The starting design was a nanobody (VHH) modelled against a PemK-like, MazF-like toxin of a type II toxin-antitoxin system. Every structure and outcome here was computed, and none was measured.

Target sequence: MAQRIVRRGSIVLVRYPFTDLSNTKVRPAVVLTPDHLIRRLDDVLCLFVSSSIPAELLPTDFILEPGNSSFPGAGLKYRSVFRTHKLALLDKSLVLRVLGELDRDLMNEIEERLQIVLGL

Starting design: QLQLQESGPGLVKPSETLSLTCTVSGGSVSDIDASWGWIRQPPGKGLEWIGHIFYRVGTDYNPSLENRVTISVDTSKNQFSLKLSSVTAADTAVYYCARGDFFRDDEDDFDYRGQGTLVTVSS

A model of the two together, with the target as the first chain:
């Protein structure tokens, strides 16, 4: 009934097209845009969440295990990889609902890896 | 255990509407974590995604079919349906209803699928 406010660190359900543009999928993502900018911008910067663990992990990948004490708050179901290079700028209308949020410890893991992937 | 059963006419005349129903047992069409979808396999060809519906979220259709496709849910009967209008012989295929899970990212990955039903478009 009441909708959660979308914030930086929110795990959200998003609608996005594949690169081939023939299909649109609905997938979880974490919102990276700072809260004050979310209100002002037409889009949000998101990091896709994947249940497909790659054969070779990069130093910039983060795996969230279901046994992690912070997992229940994320609103995910399966072991998930956050491939920090998989960023997308999505129109806000593509954000369908809030699933949960990452706590500070999980966001720190993501942010450390984002610095690397962005050369910061 | 989740089971999905397709039903509907096996023969449809050209220019008419193909109409199929999927009856869900061992689960609920109102599950907010699930999608309910349709795929088809034309003779001698690979699987083609038609579309799906997330209950109370919305629908997504294959762009090549979107002008002709409607997917809907009937929560009172625990069913969901496909209507494909203006059919031609190219729409002859085995049609499968399926349940998906938006937490998994294989693109045509449905975790449960019916046995399929052949629909032939012919005069």
């Amino acid at each position: 009934m009441a909708q959660r406010i979308v914030r930086r660190g929110s795990i959200v359900l998003v609608r996005y097209p594949f690169t081939d543009l023939s299909n649109t999928k609905v997938r979880p993502a974490v919102v990276l845009t700072p809260d004050h900018l979310i209100r002002r911008l037409d889009d949000v910067l998101c990091l896709f969440v994947s249940s497909s663990i790659p054969a070779e992990l990069l130093p910039t990948d983060f795996i969230l295990e279901p046994g992690n004490s912070s997992f229940p708050g994320a609103g995910l179901k399966y072991r998930s990889v956050f491939r920090t290079h998989k960023l997308a700028l999505l129109d806000k209308s593509l954000v369908l609902r809030v699933l949960g949020e990452l706590d500070r410890d999980l966001m720190n893991e993501i942010e450390e890896r984002l610095q690397i992937v962005l050369g910061l | 255990q989740l089971q999905l059963q397709e039903s509907g006419p096996g023969l449809v005349k050209p220019s008419e509407t193909l109409s199929l129903t999927c009856t869900v047992s061992g689960g609920s069409v109102s599950d907010i974590d699930a999608s309910w979808g349709w795929i088809r396999q034309p003779p001698g060809k690979g699987l083609e995604w038609i579309g799906h519906i997330f209950y109370r979220v919305g629908t997504d259709y294959n762009p090549s079919l979107e002008n002709r496709v409607t997917i809907s849910v009937d929560t009172s009967k625990n069913q969901f349906s496909l209507k494909l209008s203006s059919v031609t012989a190219a729409d002859t295929a085995v049609y499968y209803c399926a349940r998906g899970d938006f937490f998994r990212d294989d693109e045509d990955d449905f975790d449960y699928r019916g046995q399929g039903t052949l629909v032939t478009v012919s005069s």

Numbering is sequential along each chain rather than by an antibody scheme. In the binder's CDR3, Phe102 lay against target Leu13, Val26 and Leu99, and Phe103 against the target loop from Leu76 to Tyr78. Binder Asp101 and Arg104 also met Tyr78, while Asp105 hydrogen-bonded to target Ser50 and Ser51. CDR1 reached target Lys77 and Arg97, and CDR2 reached Arg15, Thr24, Val26 and Leu96. Each change was made on the template, meaning the best design so far, and compared with it.

## Trial 1: F103L

Binder Phe103 rested on target Leu76, Lys77 and Tyr78, with a backbone hydrogen bond to Ser51. Leucine here was predicted to weaken binding and was not kept. The variant could not be placed reliably, so its contacts were unknown, but leucine may have covered this loop less fully than the ring.

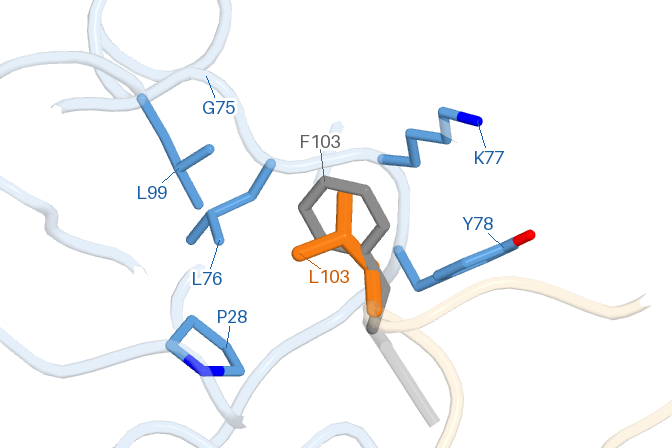
F103L, with the old side chain gray, the new one orange, and target Pro28, Gly75, Leu76, Lys77, Tyr78 and Leu99 blue. In every panel, a dashed line is a polar contact in that particular model; the text follows the consensus of the predictions, so the two can differ.

## Trial 2: D106T

Asp106 in CDR3 only grazed target Ser52. The change to threonine was computed to be favorable and entered the template. Thr106 made no consistent target contact, but neighboring binder Asp105 now leaned on Ser52. The benefit may have been indirect, with one fewer negative charge helping this acidic loop settle.

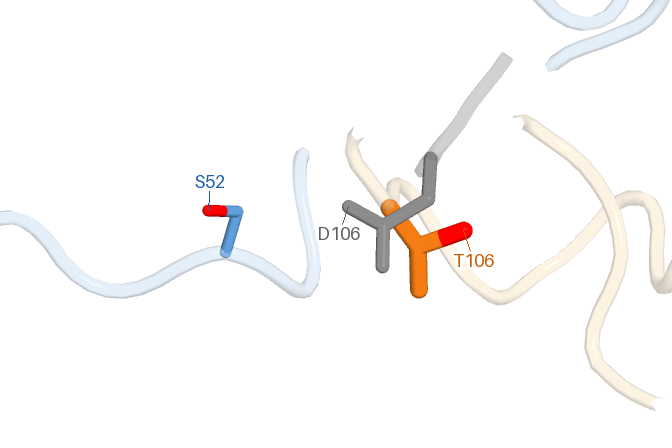
D106T beside target Ser52.

## Trial 3: I32V

Ile32 in CDR1 lay against target Arg97 and formed a backbone hydrogen bond with it. Valine left predicted binding about the same, so isoleucine stayed. Both Arg97 interactions survived, although binder Asp105 lost its packing against target Ser52. Isoleucine's extra carbon apparently contributed little.

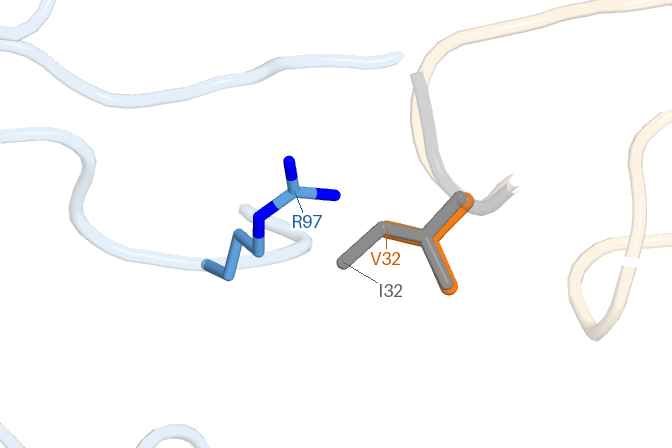
I32V next to target Arg97.

## Trial 4: F102M

The ring of binder Phe102 covered target Leu13 and Val26. Methionine was computed to be strongly unfavorable, and the template was unchanged. No dependable model of the complex emerged. One possibility is that a flexible, unbranched side chain was costly to hold still on these strand residues.

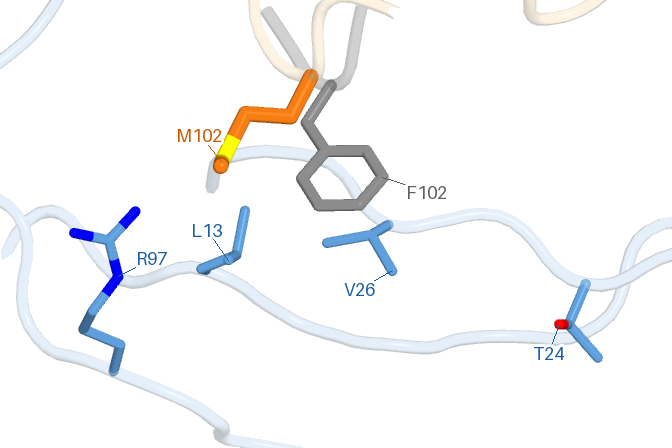
F102M with target Leu13, Thr24, Val26 and Arg97.

## Trial 5: I32Y

Tyrosine replaced binder Ile32, which met target Arg97 through packing and a backbone hydrogen bond. This was predicted to weaken binding greatly and was dropped. The binder's placement became uncertain. Since valine was tolerated, the much larger ring may have crowded CDR1 out of position.

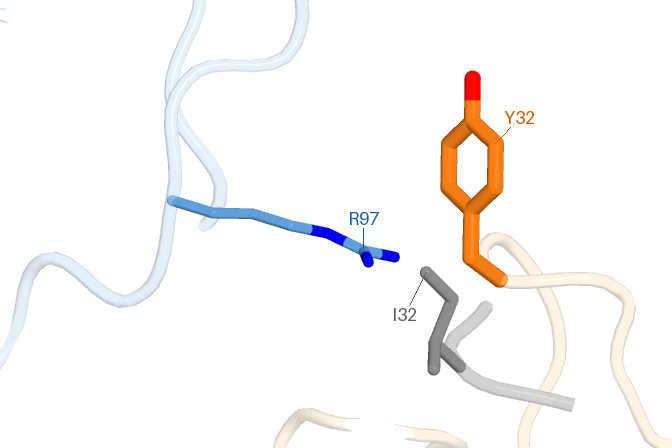
I32Y alongside target Arg97.

## Trial 6: F102V

Valine took the place of binder Phe102 over target Leu13 and Val26. The change was computed to be roughly neutral and was not adopted. Valine reached both residues, though binder Phe103 lost its backbone hydrogen bond to target Ser51. A compact, branched side chain seemed able to stand in for the ring where methionine could not.

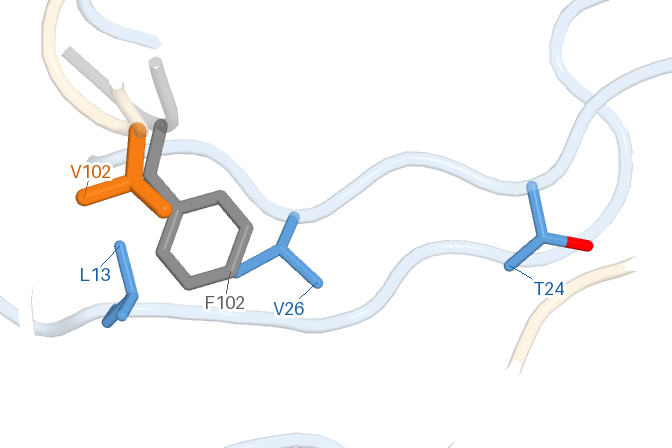
F102V among target Leu13, Thr24 and Val26.

## Trial 7: F54L

Phe54 in CDR2 sat against target Val26. Leucine was predicted to strengthen binding greatly and joined D106T in the template. It kept the Val26 contact, and binder framework residue Trp49 gained one with target Ser22. A smaller hydrophobic group perhaps let this face of the nanobody seat better, though the contacts hardly accounted for so large a gain.

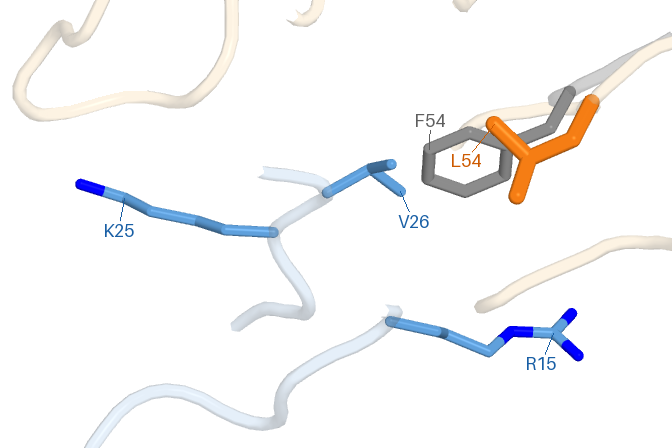
F54L with target Arg15, Lys25 and Val26.

## Trial 8: D109G

Asp109 in CDR3 brushed target Thr24, Lys25 and Val26. Removing its side chain was computed to be favorable, and the change was carried forward. Gly109 retained only a faint contact with Lys25. Glycine may have eased a bend in the loop, or removed a carboxylate that was partly shielded from water without a firm partner.

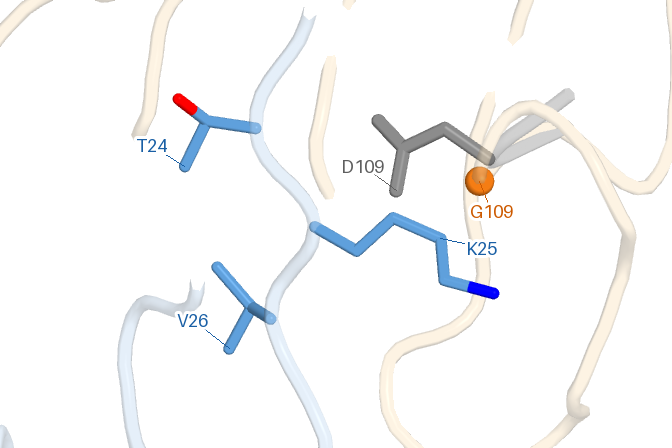
D109G near target Thr24, Lys25 and Val26.

## Trial 9: D101V

Binder Asp101 formed a hydrogen bond with target Tyr78. With valine, binding was predicted to be much weaker, so aspartate remained. Val101 scarcely reached the tyrosine. Its side chain cannot hydrogen-bond, and losing that polar link was the likely cost.

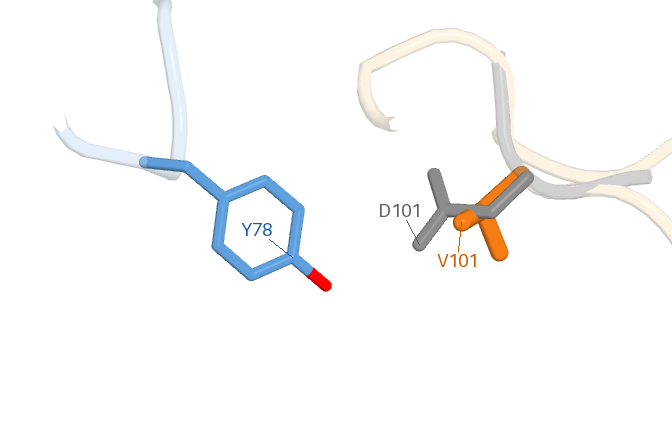
D101V beside target Tyr78.

## Trial 10: R104S

Binder Arg104 lay against target Tyr78 and hydrogen-bonded to it. Serine made little computed difference, and the template kept arginine. Ser104 only skimmed target Ser51 and Tyr78, suggesting that arginine's contacts were dispensable. A long, charged side chain can pay about as much in lost motion and hydration as its contacts return.

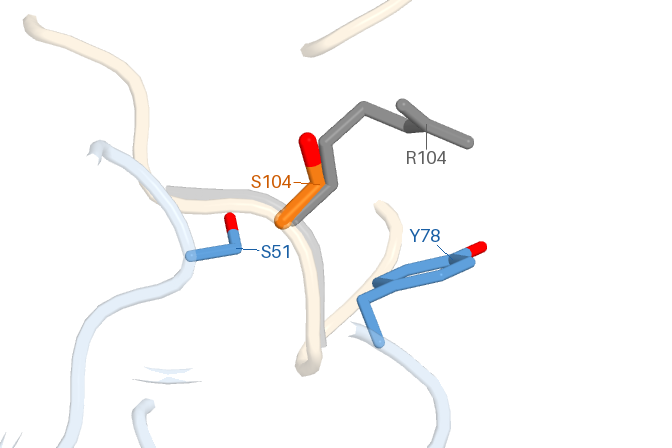
R104S with target Ser51 and Tyr78.

## Trial 11: D33R

Asp33 in CDR1 formed salt bridges with target Lys77 and Arg97. Reversing its charge was computed to be highly unfavorable, and the change was discarded. The model gave no trustworthy arrangement of the complex. Arginine probably replaced attraction to both basic residues with repulsion, while also adding bulk.

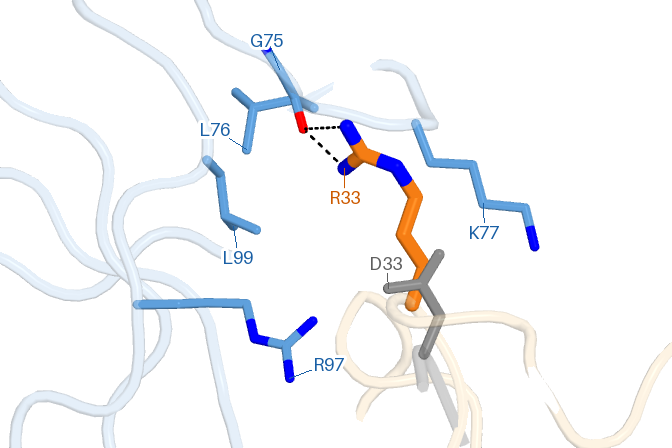
D33R with target Gly75, Leu76, Lys77, Arg97 and Leu99.

## Trial 12: L54Q

Binder Leu54, which rested on target Val26, became glutamine. The prediction was for far weaker binding, so leucine stayed. Gln54 hardly met Val26. Binder Asp60 gained a hydrogen bond to target Thr24, but binder Trp49 lost its packing there and Asp105 lost its backbone hydrogen bond to target Ser52. A polar amide was presumably a poor partner for the nonpolar valine.

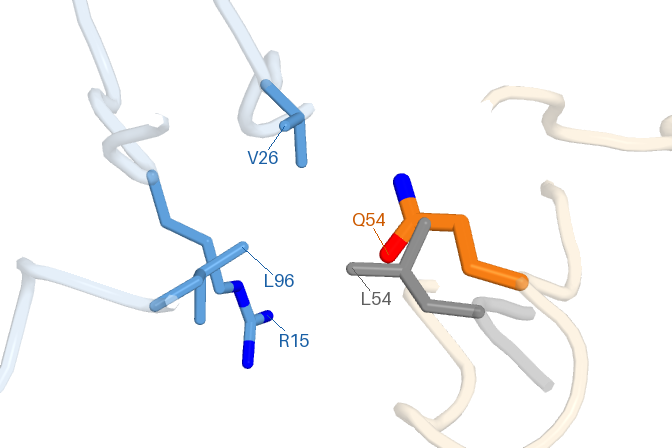
L54Q near target Arg15, Val26 and Leu96.

## Trial 13: F103W

In this template, binder Phe103 touched target Leu76, Lys77, Tyr78 and Leu99, with its backbone hydrogen-bonded to Ser51. Tryptophan was computed to be unfavorable and was not retained. It kept those contacts and added target Ile11 and Pro28, while binder Val57 and Phe102 picked up target Leu96 and Leu99, respectively. However, binder Asp33 lost its salt bridge to target Arg97, and Asp105 lost its hydrogen bond and packing with target Ser50. The larger ring seemingly gained packing at the expense of more valuable polar contacts.

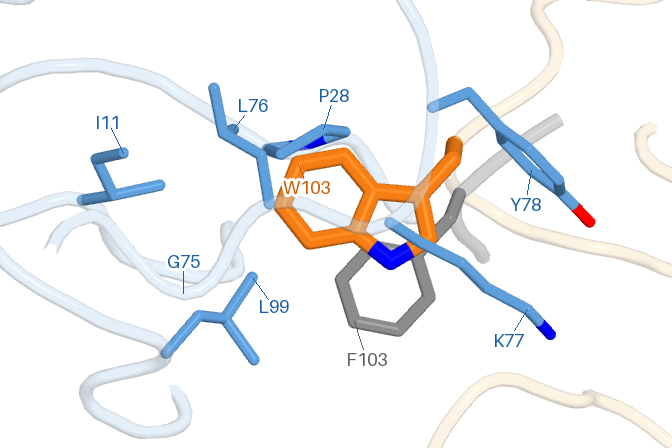
F103W among target Ile11, Pro28, Gly75, Leu76, Lys77, Tyr78 and Leu99.

## Trial 14: F102L

Leucine replaced binder Phe102 against target Leu13 and Val26. Predicted binding was essentially unchanged, and phenylalanine was retained. Leu102 held both contacts, while binder Trp49 gained a hydrogen bond to target Asn23 and Val57 met target Leu96. As with valine, a branched hydrophobic side chain appeared sufficient.

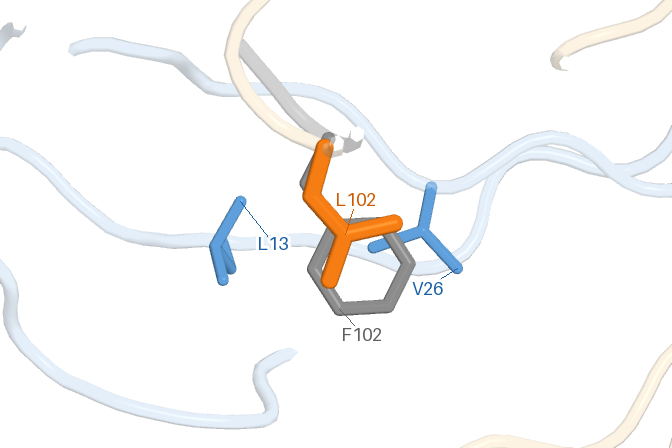
F102L next to target Leu13 and Val26.

## Trial 15: R104L

Binder Arg104, with its packing and hydrogen bond to target Tyr78, became leucine. The computed effect was about neutral, leaving the template as it was. Leu104 still lay against Tyr78 but made no hydrogen bond. Together with the serine result, this suggested that neither the charge nor the bond mattered much.

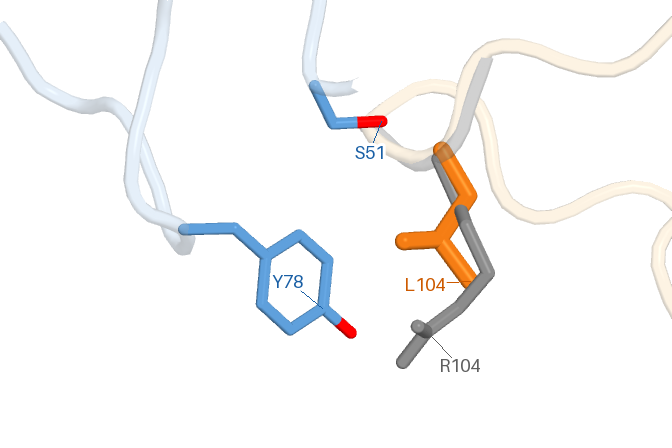
R104L beside target Ser51 and Tyr78.

## The best design and what the predictions favored

The best design carried F54L/D106T/D109G. It was predicted to bind far more strongly than the start, and its interface was modelled with confidence.

Final design: QLQLQESGPGLVKPSETLSLTCTVSGGSVSDIDASWGWIRQPPGKGLEWIGHILYRVGTDYNPSLENRVTISVDTSKNQFSLKLSSVTAADTAVYYCARGDFFRDTEDGFDYRGQGTLVTVSS

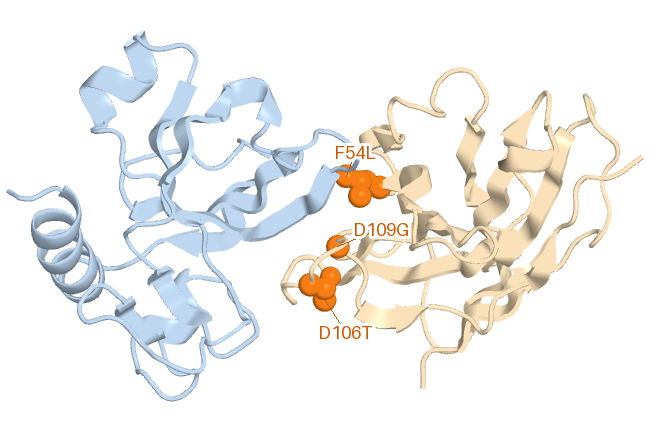
The whole final complex, with the target pale blue, the binder pale orange and the side chains changed by F54L/D106T/D109G as orange spheres.

The predictions favored hydrophobic side chains of suitable size and shape. Binder position 54 preferred leucine against target Val26. Position 103 preferred phenylalanine to leucine or tryptophan against target Leu76, Lys77, Tyr78 and Leu99. Position 102 accepted phenylalanine, leucine or valine over target Leu13 and Val26, and position 32 accepted isoleucine or valine beside target Arg97.

Among polar contacts, they favored binder Asp33 facing target Lys77 and Arg97, and Asp101 facing target Tyr78. The final model also had salt bridges from binder Asp60 to target Arg15 and from binder Asp105 to target Lys25 and Arg27, though neither position was varied. The loosely engaged aspartates at binder positions 106 and 109 were better replaced by threonine and glycine, and position 104 was permissive. The changes most to avoid, by prediction, were tyrosine at 32, arginine at 33, glutamine at 54, valine at 101 and methionine at 102.